# Minibinder mutations against a Hyphomonadaceae antibiotic biosynthesis monooxygenase

Target sequence: MLHVYAKITPKPEHYEHAKSAVEAIVPATVKETGCARFEFFTDPNSTTLHLVETWTDQTALDAHYAQPYTKKVFAAYQDWLAKPPEVQTMTRLA

Starting binder sequence: MEVFDLDRFRFEIRKVERREDNIALRLDITVKEDGKEFEGWALFFKDLPPIFGVKMGSAIDSEELYKEFYKALRKLAEEVEAQ

Backbone model:
């Protein structure tokens, strides 16, 4: 299992755009082959966005990135984010 | 291991996978001005902007530097796709 945390830092004026774009793809993403977890969060102050994901392997995650709806999100993010998406793989402890 | 000096950045390719519809890279990236290093990944699709992410705590900490990084990454895509 591949566990991934992604931190998304929108420009303040684009927070709602960035949030809505990922919310829109959650239903399709959770149905993808090899998607075990795809959960989307905000912080208490609505300034950053967070994804906690689990994929069966790297092939499944790469297939997710290849989806047209995922490509559209990343294309829009070049204008909406203050920083690149920050990504970290994780090992489950419990 | 290939190295590319593009704009304000040096890209070292740690791993490349060439696929039917994309090229996947694992990258070590250096900001030339201050020598700060960070890791990233990228997917290059034909006729589409790059998909990419960087490791937590990256040196890309301003909107200006992010815009320059994105431009440099597009140039990297052109270099790698031409191979």
């Amino acid at each position: 299992m591949l566990h991934v945390y992604a931190k998304i830092t929108p420009k303040p004026e684009h927070y709602e755009h960035a949030k809505s774009a990922v919310e829109a793809i959650v239903p399709a993403t959770v149905k993808e082959t090899g998607c075990a977890r795809f959960e989307f969060f905000t912080d208490p102050n609505s300034t950053t966005l967070h994804l906690v994901e689990t994929w069966t392997d790297q092939t499944a995650l790469d297939a997710h990135y290849a989806q047209p709806y995922t490509k559209k999100v990343f294309a829009a993010y070049q204008d909406w984010l203050a920083k690149p998406p920050e990504v970290q793989t994780m090992t489950r402890l419990a | 291991m290939e190295v590319f000096d593009l704009d304000r950045f040096r890209f070292e390719i740690r791993k490349v996978e060439r696929r039917e519809d994309n090229i996947a890279l694992r990258l070590d990236i250096t900001v030339k001005e201050d020598g700060k290093e960070f890791e990233g990944w990228a997917l290059f699709f034909k006729d589409l902007p790059p998909i990419f992410g960087v490791k937590m705590g990256s040196a890309i900490d301003s909107e200006e530097l992010y815009k320059e990084f994105y431009k440099a990454l597009r140039k990297l895509a052109e270099e790698v796709e031409a191979q």

All structures and binding changes described here were computational predictions, and none was confirmed by measurement.

## P to L at position 50

Once P to L at position 50 was adopted, the binder was predicted to bind more tightly. The loop proline had made no lasting contact, while leucine grazed target F74. Binder P49 and F69 also settled against target A75 and P84, respectively, so the benefit may have been partly indirect. This candidate became the current lead.

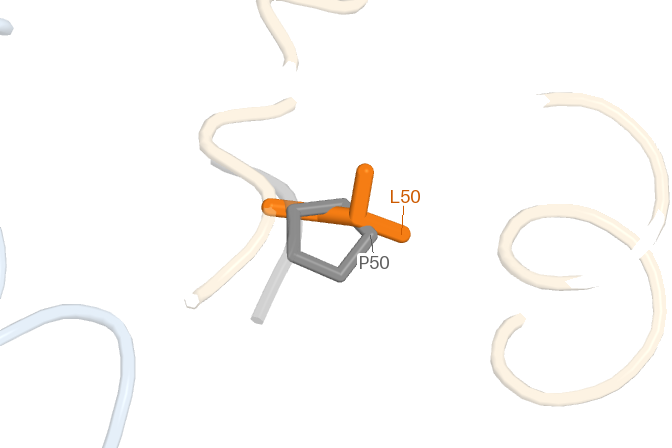
Position 50 changing from P to L, with the old side chain gray and the new one orange; target residues, blue in these close-ups, are too distant to appear here. Each close-up shows one of several predicted models, with close polar atoms joined by dashes; a bond that most other predictions lack is treated as absent in the text.

## F to I at position 52, Y to F at position 66

In this binder, F to I at position 52 with Y to F at position 66 boosted predicted binding. On the binder's strand, F52 had rested on target P84, whereas isoleucine only brushed F74, P84 and P85. Helical F66 kept tyrosine's packing against target L81, K83 and P84. Shedding a hydroxyl may have suited that largely nonpolar patch, but neither mutation was tested alone. Both were carried forward.

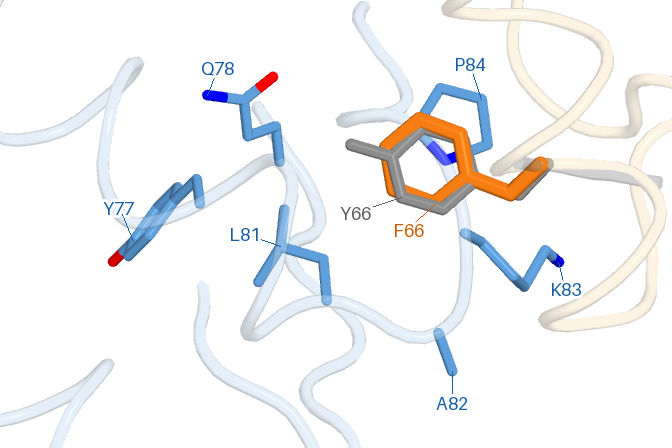
Y to F at position 66, with target Y77, Q78 and L81 through P84.

## V to G at position 54, F to I at position 69

The complex carrying V to G at position 54 and F to I at position 69 was modelled as far weaker than the current lead's. Strand residue V54 had packed against target P84 and E86 and formed backbone hydrogen bonds with P85 and V87. Glycine kept only the V87 bond, helical I69 lost phenylalanine's contact with P84, and the pose shifted. Glycine's flexibility may have loosened the strand pairing. Both mutations were dropped.

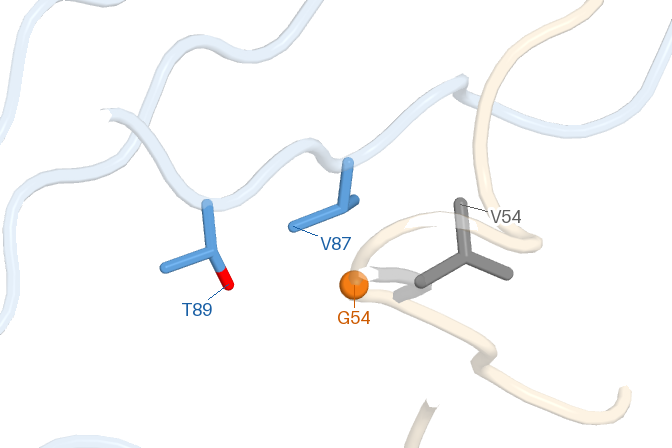
V to G at position 54 near target V87 and T89, with the old binder laid onto the new pose.

## F to M at position 45, I to Y at position 60

As a variant of the current lead, the candidate with F to M at position 45 and I to Y at position 60 was a much weaker predicted binder. Both loop positions kept their partners: target A66 and K71 for M45, and P84 for Y60. However, binder W41 and I51 lost their packing on target Y65, and P49 left A75, suggesting a disturbed fit along the target's helices. The lead stayed unchanged.

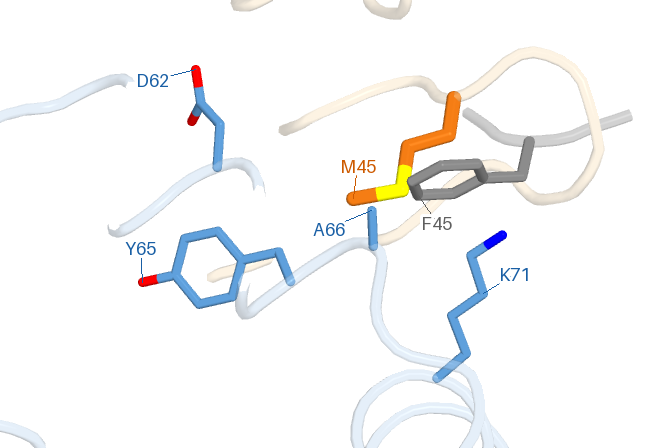
F to M at position 45, with target D62, Y65, A66 and K71.

## L to M at position 43, L to E at position 48

When L to M at position 43 and L to E at position 48 were introduced, computed binding improved. The longer methionine kept the strand's contact with target Y65 and also reached D62. In the loop, glutamate preserved leucine's packing against target K71 and added a salt bridge, matching both the lysine's nonpolar stem and its charged tip. Either mutation could have helped, and this candidate became the current lead.

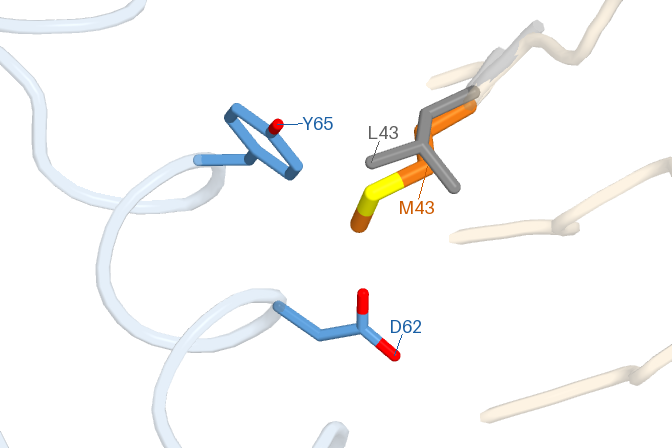
L to M at position 43, with target D62 and Y65.

## F to V at position 45, E to A at position 48

The takeaway for F to V at position 45 with E to A at position 48 was that predicted binding deteriorated. F45 had lain against target A66 and K71, but valine scarcely reached K71. Alanine lost both glutamate's packing and its salt bridge with that lysine. The shorter side chains probably left K71 too uncovered, and neither was kept.

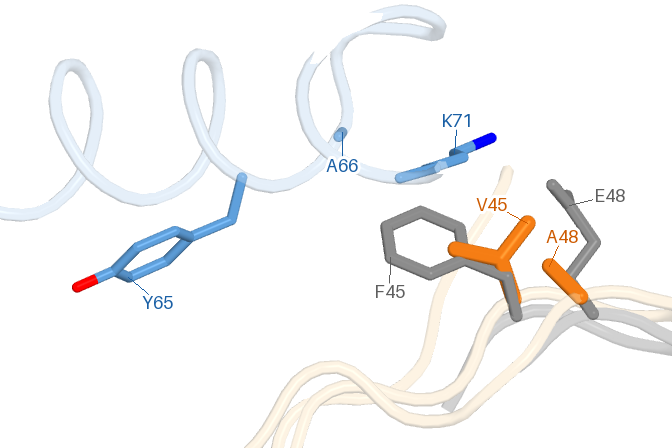
F to V at position 45 and E to A at position 48, with target Y65, A66 and K71.

## F to D at position 45, I to M at position 60

With F to D at position 45 and I to M at position 60, the binder was expected to bind more loosely. Despite its complementary charge, aspartate only grazed target K71 and gave up phenylalanine's contact with A66. Binder E48 also stopped packing against K71, while M60 met target P84 as isoleucine had. Charge seemed a poor substitute for the ring, although methionine's share was unknown. The candidate was set aside.

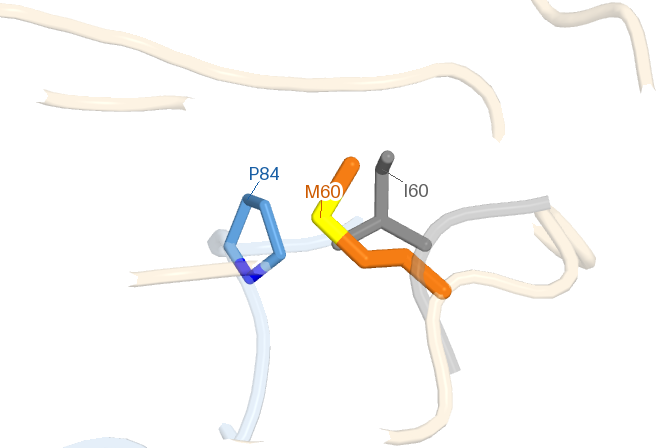
I to M at position 60, with target P84.

## E to P at position 63

In this binder, E to P at position 63 did not appreciably alter predicted binding. The helical glutamate had packed against target K11 and A82 and formed a salt bridge with K11. Proline retained the packing without the charge, suggesting that this bridge contributed little net benefit. The current lead kept E63.

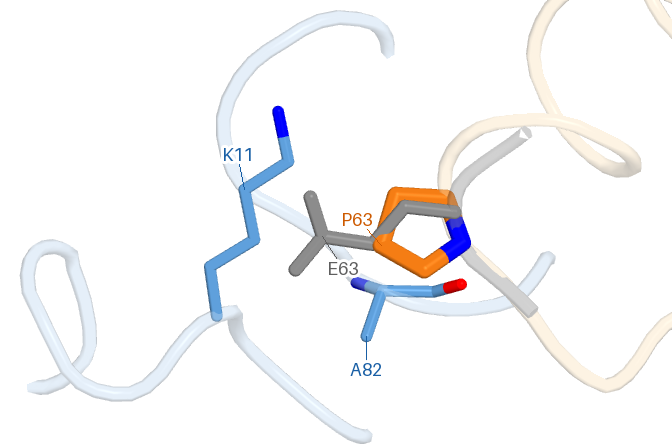
E to P at position 63, with target K11 and A82.

## L to A at position 50, F to Y at position 66

The complex with L to A at position 50 and F to Y at position 66 was predicted to hold much less tightly than the current lead's. Alanine brushed target F74 as leucine had, and tyrosine kept the contacts with L81, K83 and P84 while adding A82. These contacts did not explain the drop. Both positions had changed in earlier improvements, and the lead retained L50 and F66.

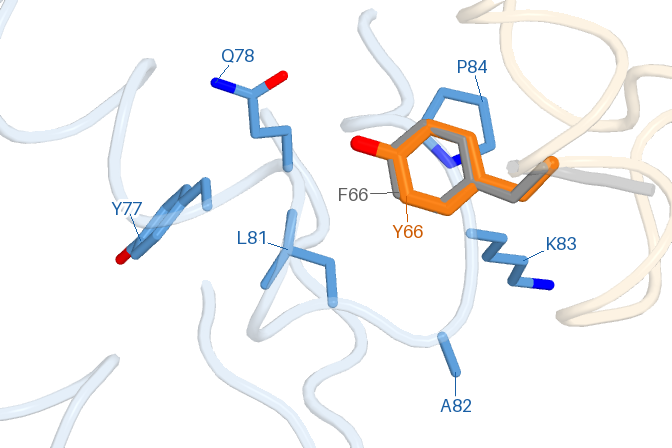
F to Y at position 66, with target Y77, Q78 and L81 through P84.

## W to F at position 41

The candidate with W to F at position 41 was computed to be about as effective a binder as the current lead. Phenylalanine maintained this strand position's packing on target Y65 and added V87. A smaller aromatic ring apparently sufficed, but with no clear gain, W41 stayed.

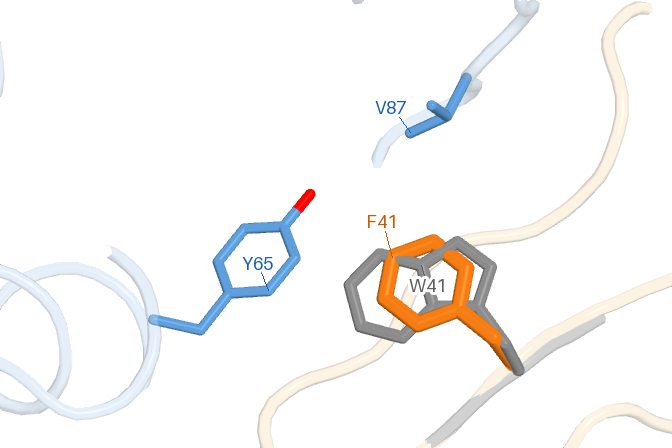
W to F at position 41, with target Y65 and V87.

## K to R at position 55

When K to R at position 55 was introduced, predicted binding stayed about the same. Lysine had only skimmed target E86 and V87 from the binder's strand, and arginine extended that light contact to Q88. The swap preserved the charge at what seemed a peripheral position and was not adopted.

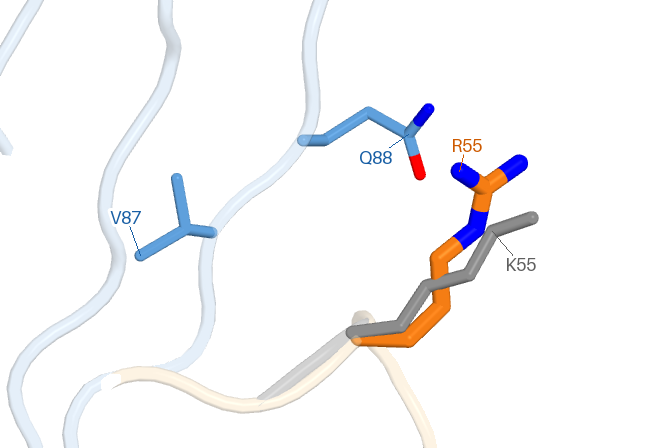
K to R at position 55, with target V87 and Q88.

## G to A at position 53, Y to K at position 70

For G to A at position 53 with Y to K at position 70, the takeaway was weaker modelled binding. Strand residue G53 had grazed target P85 and V87, and alanine packed against V87. Helical K70 traded tyrosine's packing on target Q78 for a hydrogen bond to its backbone. Binder I51 lost contact with target K71, and F69 with P84. Crowding at the strand or loss of the ring could have been responsible, and neither mutation was retained.

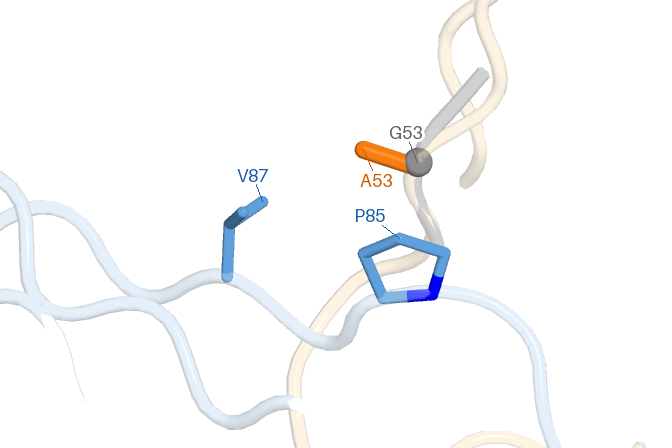
G to A at position 53, with target P85 and V87.

## G to D at position 53, E to Q at position 63

Once G to D at position 53 and E to Q at position 63 were in place, the binder was predicted to bind far more loosely. Where glycine had made little contact, aspartate packed against target V87 and hydrogen-bonded to Y65. Glutamine lost the salt bridge to target K11 but kept the packing and gained a backbone hydrogen bond with A82. Since proline had shed that bridge harmlessly, a charge beside nonpolar V87 was the likelier, though unproven, cause. The lead was unchanged.

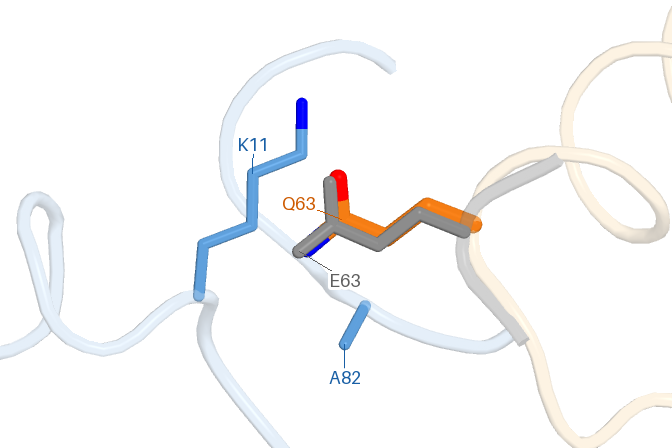
E to Q at position 63, with target K11 and A82.

## F to T at position 45, I to K at position 52

Together, F to T at position 45 and I to K at position 52 sharply reduced predicted binding. F45 had covered target A66 and K71, and I52 had sat lightly by F74, P84 and P85. The new complex could not be placed reliably, so its contacts were unknown. Removing a ring while bringing charge into nonpolar surroundings plausibly undermined the fit. The candidate was discarded.

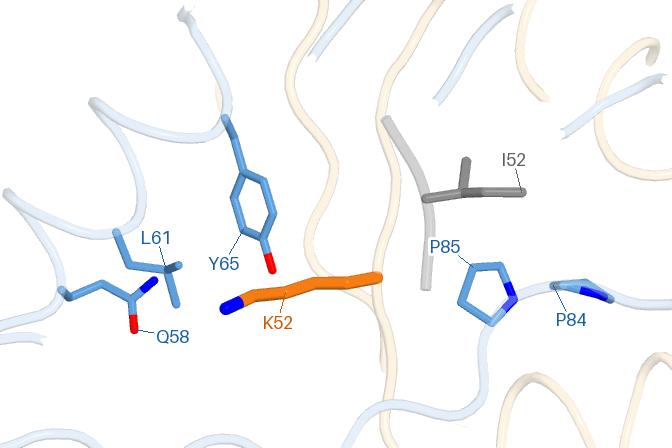
I to K at position 52, with target Q58, L61, Y65, P84 and P85.

## E to D at position 63, F to G at position 66

The complex carrying E to D at position 63 and F to G at position 66 was modelled as less tight than the current lead's. Aspartate kept the salt bridge to target K11 but lost the packing on K11 and A82, and binder K67 came near the like-charged K11. Glycine gave up phenylalanine's contacts with target L81, K83 and P84 and may also have destabilized the helix. Neither mutation was carried forward.

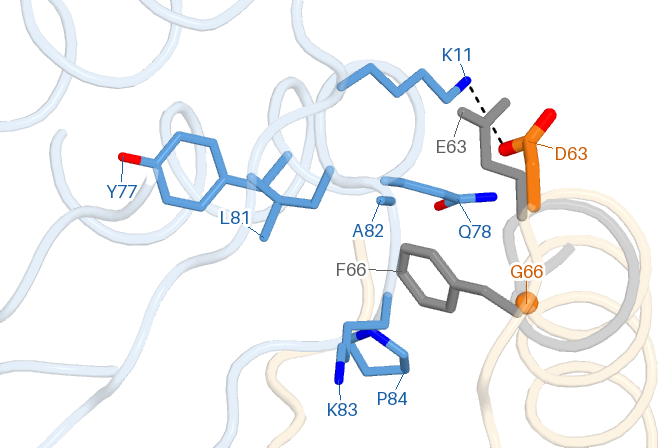
E to D at position 63 and F to G at position 66, with target K11, Y77, Q78 and L81 through P84.

## R to S at position 19, F to W at position 66

Relative to the current lead, R to S at position 19 with F to W at position 66 gave a weaker predicted binder. Serine removed the loop's salt bridge with target D62. Tryptophan still packed against target K83 and P84 but replaced the L81 packing with a hydrogen bond to its backbone. Binder E63 left target A82 and F69 left P84, perhaps because of the bulkier ring. The two effects could not be separated, and the lead stood.

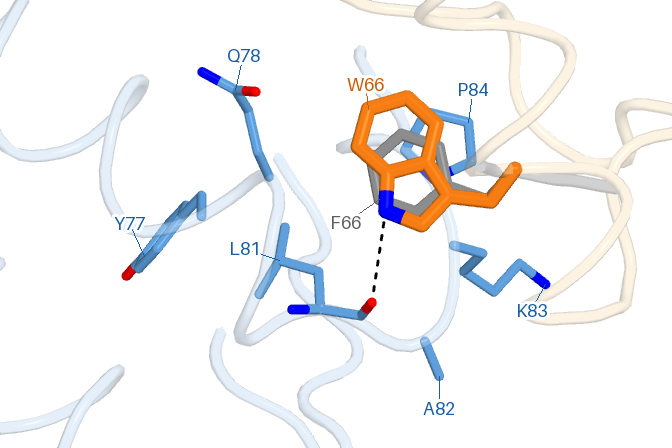
F to W at position 66, with target Y77, Q78 and L81 through P84.

## The resulting design

The best design combined L to M at position 43, L to E at 48, P to L at 50, F to I at 52 and Y to F at 66. It was predicted to bind far better than the starting binder, with a confidently modelled interface.

Final sequence: MEVFDLDRFRFEIRKVERREDNIALRLDITVKEDGKEFEGWAMFFKDEPLIIGVKMGSAIDSEELFKEFYKALRKLAEEVEAQ

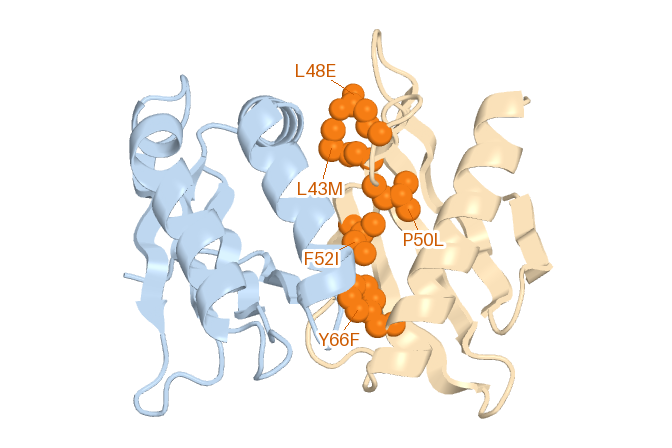
The whole final complex, with the target pale blue, the binder pale orange and side chains that differ from the start as orange spheres.

## What the predictions favored

Along the target's helices, the predictions favored binder W41 or F41, M43 and I51 against Y65, and F45 over A66 and K71. Binder E48 and R19 supplied complementary charges for target K71 and D62. Nonpolar L50 and I52 were favored despite their light contacts.

At the target's P84 to V87 stretch, the preferred arrangement paired binder V54 with the backbone, kept glycine at 53, and rested M56 on target Y5, K7 and E86. Binder I60, F66 and F69 gathered around target P84, with Y70 against Q78. Position 55 tolerated arginine, and 63 tolerated proline.

The predictions disfavored replacing F45, putting glycine at 54 or 66, adding a side chain at 53 or a charge at 52, and exchanging F66 for tyrosine or tryptophan. These warnings all came from paired mutations, so individual blame remained uncertain. Overall, preserving nonpolar packing and backbone pairing was favored over trading them for new polar contacts.